Client: My target is a uracil-DNA glycosylase-like domain-containing protein, and its site has a distinctive proline, in a loop right after two acidic residues. How does an antibody Fv fit around it?

Target: MLRGFPPVAAADTHTLILGSFPGEASLAATQYYAHPRNQFWRLLGAVLDEPLAELAYDERLRRVLAHGIGVWDVLAACTREGSLDAAIRNASPNDFASLRAHAPKLAKVCFNGKTAGRFAPVIGAAGYATLVLPSSSPANAMLSFDQKLRLWRDILT

Starting Fv: VH: EVQLVESGGSVVQPGRALRLSCAASGITISKKVMYWVRQAPGKGLEWLGVIFKGDDATYYADSVKGRFTISRDNSKNTLYLQMNSLRIEDTAVYYCAKFGVISDSGGYLLDVWGQGTTVTVSS VL: QSVLTQPRSVSGSPGQSVTISCTGTSSNIGGGYYVSWYQQHPGKAPKFMIYDVSKRPSGVPDRFSGSKSGNTASLIISGLQAEDEADYYCSSSASGSLSVFGGGTQLTVL

The two are predicted to dock like this:
């Protein structure tokens, strides 16, 4: 049974980005989006116009929180071989009702990829604005970086 | 159309302080990540420090940490480098530069540079 | 504090090709990070010539090209012209540190 990470959020967080579950590189490093080919930090850095991918991980989190953005995943636990979302089995979702305690000003939830995006109706019914983004995973080769970035810029709208 | 113009370089004695300015046009400096870089005579480029947008977090190279401070005045659209306890080895041309992200890849570079201002530290 | 190592100087004749190397570590150039190259003529500010290892911004001649293998990036200048005489700096995006510059290479066109 693999277990995910706690949310990265603060009292002034207004936007949360949810992935599905950490990949193998992320679990090994205990860091969100640690795989070198995952585009999360470069996409978000381009949205925020900051050199996130050049920063140490703790500094990346500080910059993200300074912009009012949090990071989490939709799944708390699962079993999986490899890192692909299609291999996820026996999944347990995170307790999204607890979001109010972590981030009382949260108004918008973005989903990094379609697997996480399956939770958009439930989150939307709880009163949050929702946005499903093209996945930052290197497995998403259908869109160029620039095409993903144009859609990722809506994180700030 | 984006321009950065440094000023305030002069000849000063060791141990003195000096403040450099970088006036920006064509961009809103408070919304950009900005760098200071210097070049000693006959030497290469040396990164000095960076200021982030929003909360104005700053990071410095070890060679200047504790002596140099980056700040900005958003009402004047101007970046500053406060240099204290100047040493002879601080003699250089000082540049401000703008961080840029390449949209087709997410790659990083310094895409706009000022022409530099010269600081000479001598007794 | 040159984390990135460049030769101090290179030279070539007009019409020939030169290669300027930039050697780093697995934490920068070798770690899948992008490399940029800057040209600096005497008394002028640096101008970027290559980004993302091998791409040219608009206005840079196609005789400038870049590549990377392992921990080493290369700037290749073909069809050398007199105006190419300048200093050249590599720079890498690197995990855990802000952008760093190589020590610079003086190109002389004989």

Consultant: That is Pro51, which lies against Val33, Phe52, Phe99 and Tyr108 of the heavy chain. Antibody residues are marked HC (heavy) or LC (light) and numbered sequentially along each chain; unmarked residues are the target's. All structures and binding effects here are computed estimates that only experiments could confirm.

Client: What about asparagine in place of LC Leu98?

Consultant: Predicted affinity falls. This CDR-L3 leucine grazes Pro51, Glu54 and Leu55, and asparagine no longer reaches Pro51. A polar amide may suit that partly hydrophobic edge less well.

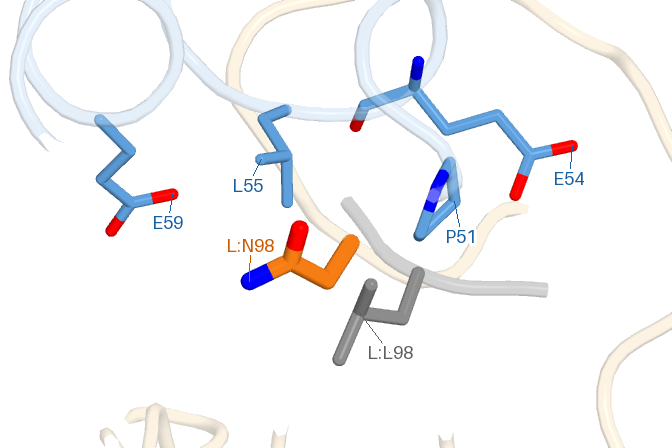
Asparagine in place of LC Leu98 near Pro51, Glu54 and Leu55, with the old side chain gray, the new one orange and target residues blue. Only one of the repeated predictions is pictured each time, with dashes for its possible hydrogen bonds; the text counts only contacts that most of the models share.

Client: And leucine in place of HC Phe52?

Consultant: Predicted affinity decreases. The CDR-H2 ring rests on Glu50, Pro51, Leu55 and Arg63; leucine trades Glu50 for Glu59. A flat aromatic face probably fits here better than a branched chain.

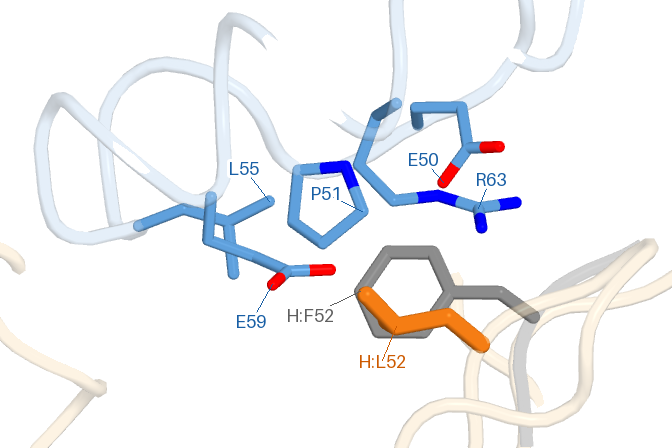
Leucine in place of HC Phe52, beside Glu50, Pro51, Leu55, Glu59 and Arg63.

Client: Glutamate in place of HC Lys53, with histidine in place of LC Ala94?

Consultant: Predicted affinity falls sharply, and no reliable bound structure emerges. The lysine lies against Glu50 and hydrogen-bonds to Leu48's backbone, while the alanine only brushes Glu54. Charge reversal beside Asp49 and Glu50 could be repulsive, though histidine may also contribute.

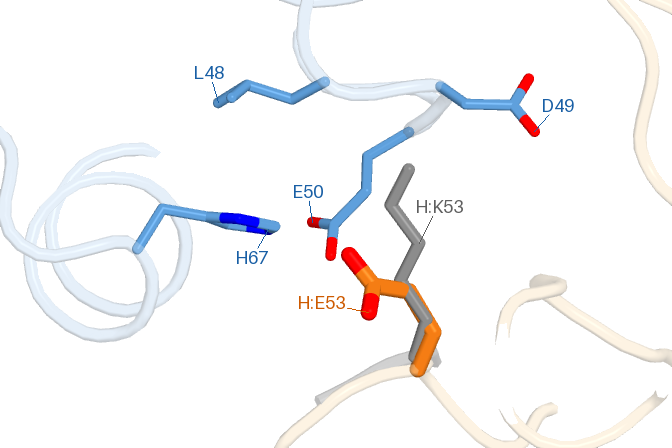
Glutamate in place of HC Lys53, near Leu48, Asp49, Glu50 and His67.

Client: Leucine in place of HC Phe52 again, now with alanine in place of HC Asp104?

Consultant: This mutant's predicted affinity decreases. Leucine packs only against Pro51 and Arg63, and HC Val33 loses Glu50. Alanine, like the aspartate, just skims Phe145 and Asp146, and does not make up for the leucine.

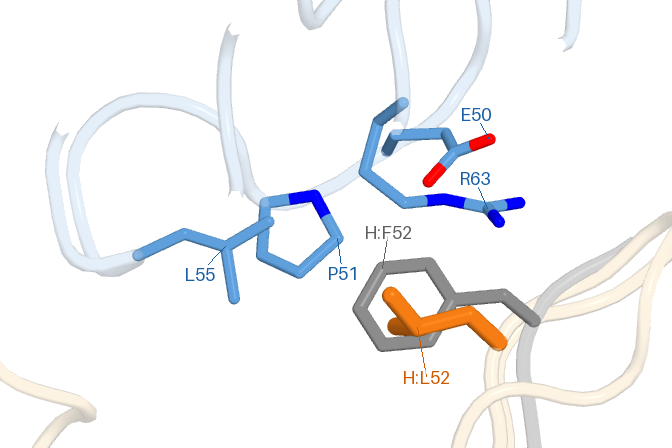
Leucine in place of HC Phe52, with Glu50, Pro51, Leu55 and Arg63.

Client: Aspartate in place of LC Ser95 and glutamate in place of LC Ser99?

Consultant: There is a large fall in predicted affinity. LC Ser99's hydrogen bonds to Glu54 vanish, and neither new residue holds a contact, although LC Leu98 settles against Glu54 and Leu55. Extra negative charge near Glu54 is a plausible cause.

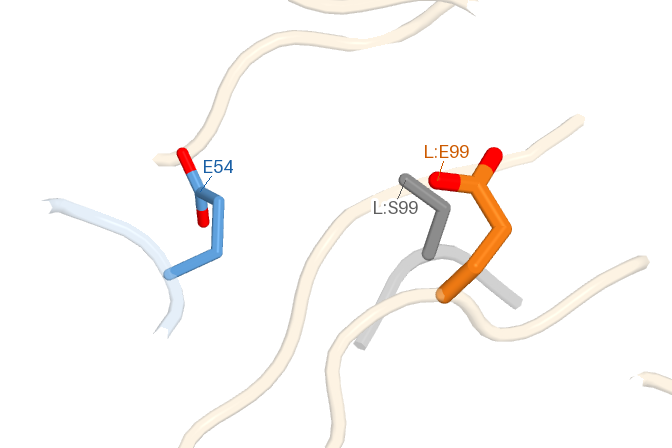
Glutamate in place of LC Ser99, near Glu54.

Client: Isoleucine in place of HC Leu109, plus aspartate in place of LC Ser93?

Consultant: Predicted affinity rises, making this the best design so far, and both swaps carry forward. The serine packs against Glu54, whereas aspartate forms a salt bridge with Arg42. LC Leu98 again closes on Glu54 and Leu55. Neither residue at HC 109 makes a lasting contact, so the bridge is the likelier explanation, but it is not isolated.

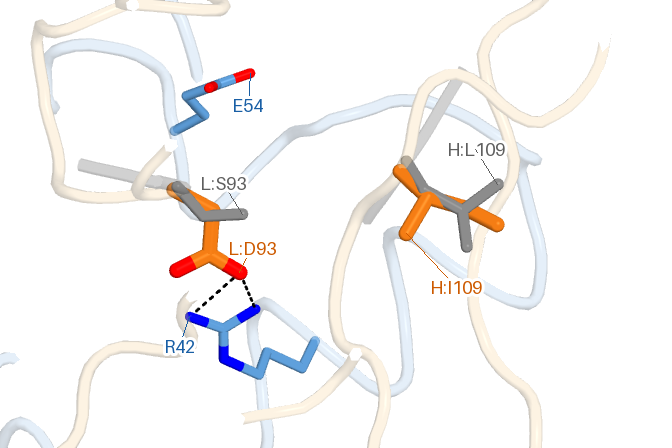
Aspartate in place of LC Ser93 and isoleucine in place of HC Leu109, with Arg42 and Glu54.

Client: Tryptophan in place of HC Ser105 and arginine in place of HC Tyr108?

Consultant: Predicted affinity falls steeply, with no trustworthy complex to inspect. The CDR-H3 tyrosine covers Pro51, Ala53 and Glu54 and hydrogen-bonds to the backbone of Leu52 and Ala53, a fit arginine is unlikely to reproduce. Tryptophan might also crowd Arg42 and Phe145, which the serine only skirts.

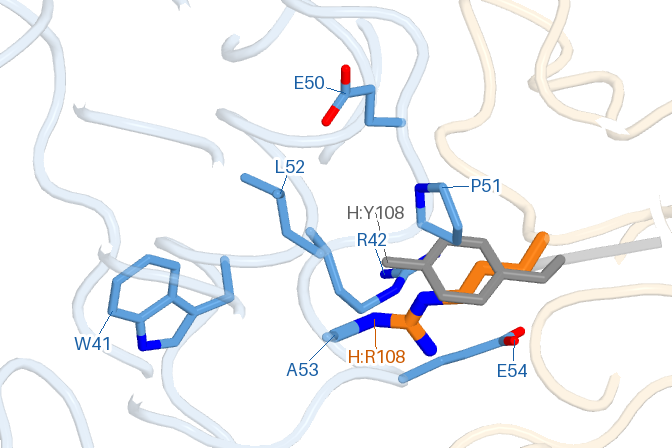
Arginine in place of HC Tyr108, near Arg42, Pro51, Leu52, Ala53 and Glu54.

Client: Asparagine in place of HC Phe52, with leucine in place of HC Gly106?

Consultant: The decrease in predicted affinity is large, and the binding mode becomes uncertain. Asparagine removes the ring from Pro51 and Leu55. The glycine's backbone hydrogen-bonds to Arg42, and a side chain there might disturb that. Either swap could be responsible.

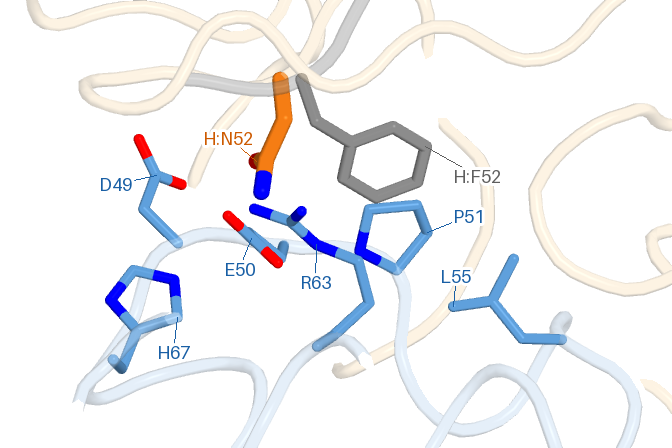
Asparagine in place of HC Phe52, laid onto the earlier design's pose near Pro51, Leu55 and Arg63.

Client: Isoleucine in place of HC Phe52 and leucine in place of LC Ser95?

Consultant: Predicted affinity decreases greatly, and the antibody shifts. Isoleucine keeps Glu50 and Pro51 but loses Leu55 and Arg63. In the best design so far, LC Ser95 hydrogen-bonds to Arg60 and Leu55's backbone; leucine instead packs against Ala34, Trp41, Ala53 and Arg60. HC Lys32 loses a salt bridge with Asp49, and HC Val33 and HC Lys53 leave Glu50. The new hydrophobic contacts apparently cannot compensate.

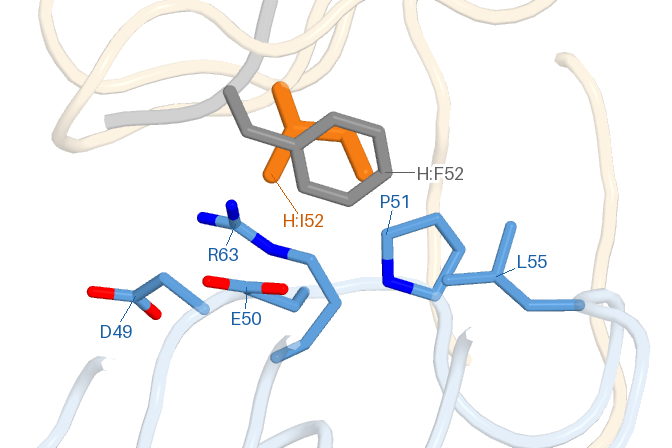
Isoleucine in place of HC Phe52, near Glu50, Pro51, Leu55 and Arg63.

Client: Tyrosine in place of HC Lys53 and serine in place of HC Phe99?

Consultant: Again predicted affinity falls a long way, leaving no dependable structure. The mutant gives up both the lysine's positive charge beside Glu50 and the ring lying across Asp49, Glu50 and Pro51. That probably weakens the hold on this loop.

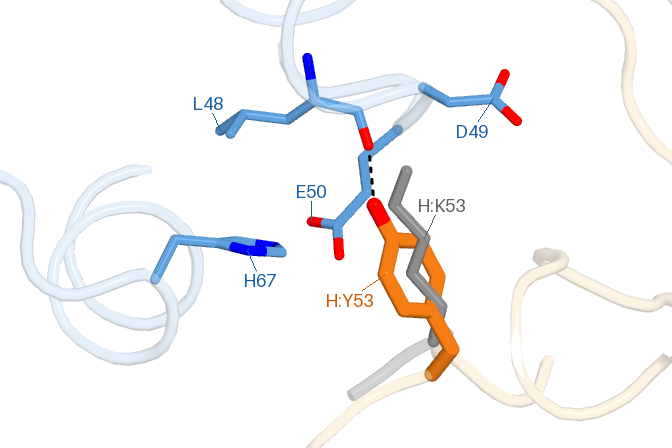
Tyrosine in place of HC Lys53, near Leu48, Asp49, Glu50 and His67.

Client: Tryptophan in place of HC Phe52, with glutamate in place of LC Ser92?

Consultant: Predicted affinity decreases sharply, and the placement is unresolved. Tryptophan may be too bulky for phenylalanine's space by Pro51 and Arg63. Alternatively, glutamate may repel Glu54, which the serine lightly touches.

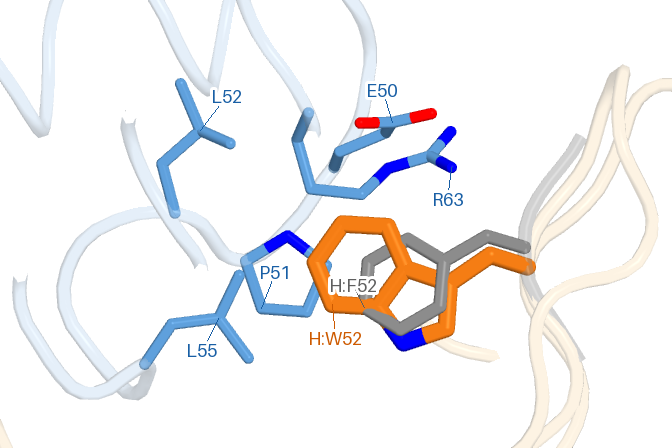
Tryptophan in place of HC Phe52, near Pro51, Leu55 and Arg63.

Client: Proline in place of HC Gly107?

Consultant: That alone makes predicted affinity fall heavily, with no convincing complex. The glycine's faint contact with Arg42 cannot explain it. Proline restricts the backbone, so it may distort CDR-H3 between HC Gly106 and HC Tyr108, which both hydrogen-bond to the target.

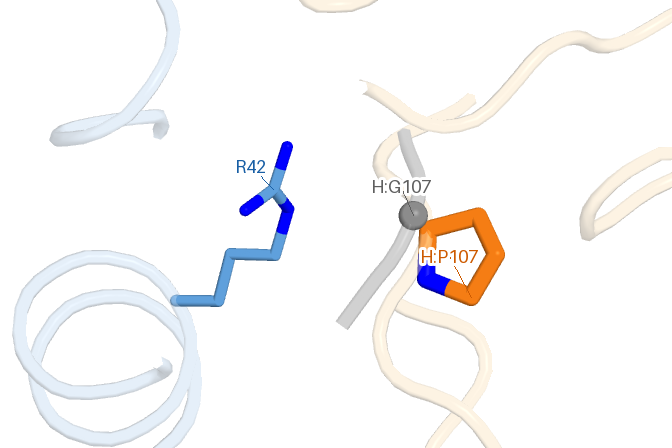
Proline in place of HC Gly107, near Arg42.

Client: Glutamate in place of HC Ser103 and histidine in place of LC Tyr34?

Consultant: Predicted affinity increases, so both swaps join the best design so far. The serine only grazes Phe145, Asp146 and Leu149; the longer glutamate packs against Leu149 and forms a salt bridge with Arg153. Histidine keeps tyrosine's contact with Arg42, which HC Tyr108 now also meets, while HC Lys32 loses its bridge to Asp49. The new charge pair plausibly helps, though the swaps cannot be separated.

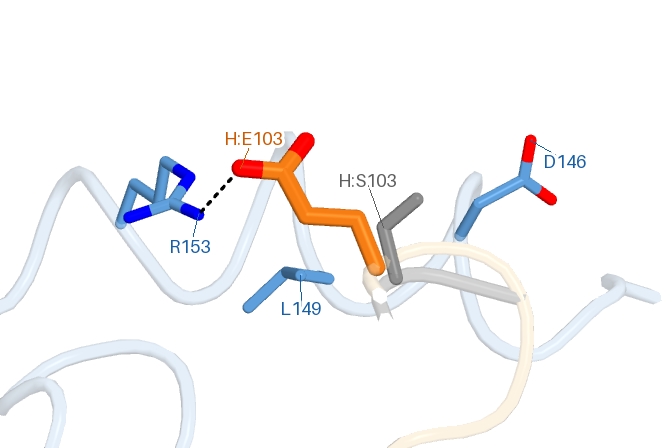
Glutamate in place of HC Ser103, with Asp146, Leu149 and Arg153.

Client: Leucine in place of HC Tyr59?

Consultant: Predicted affinity rises, and the swap stays. Leucine still packs against Glu59 but lacks tyrosine's hydrogen bond to it. HC Phe52 also loses Glu50, and HC Tyr108 loses Arg42. These contacts do not explain the gain.

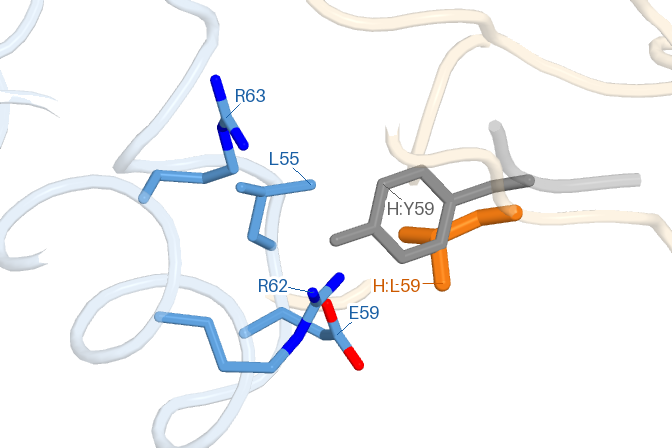
Leucine in place of HC Tyr59, near Leu55, Glu59, Arg62 and Arg63.

Client: Which design is best overall?

Consultant: That last mutant, with HC Leu59, HC Glu103, HC Ile109, LC His34 and LC Asp93. Its predicted affinity is far above the starting design's, and its interface is modelled with confidence.

Final Fv: VH: EVQLVESGGSVVQPGRALRLSCAASGITISKKVMYWVRQAPGKGLEWLGVIFKGDDATLYADSVKGRFTISRDNSKNTLYLQMNSLRIEDTAVYYCAKFGVIEDSGGYILDVWGQGTTVTVSS VL: QSVLTQPRSVSGSPGQSVTISCTGTSSNIGGGYHVSWYQQHPGKAPKFMIYDVSKRPSGVPDRFSGSKSGNTASLIISGLQAEDEADYYCSSDASGSLSVFGGGTQLTVL

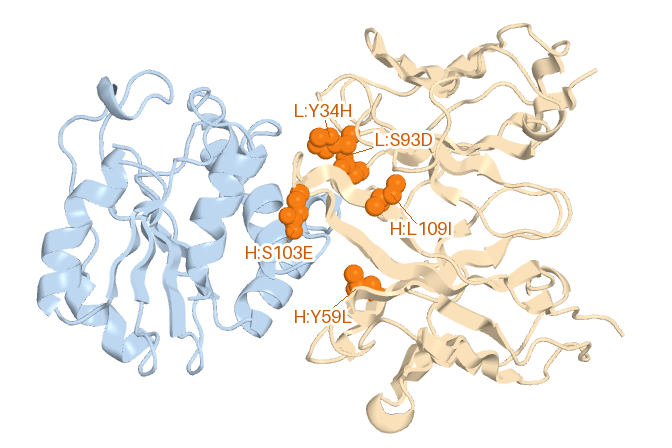
The final complex, with the target pale blue, the antibody pale orange and side chains that differ from the start as orange spheres.

Client: So what does this target want from a binder?

Consultant: The predictions favor aromatic rings around Pro51, from HC Phe52, HC Phe99 and HC Tyr108, with HC Lys53 beside Glu50. Of these, only HC Phe52 is changed on its own. They favor acids that reach arginines: LC Asp93 for Arg42, HC Glu103 for Arg153 and the original HC Asp55 for Arg63. Leucine suits HC 59 and LC 98, serine at LC 95 can hydrogen-bond to Arg60, and glycines at HC 106 and 107 probably preserve the loop's shape. They disfavor proline at HC 107, leucine at HC 52 and, judging from paired swaps, acids beside Glu50 or Glu54 that have no arginine to pair with.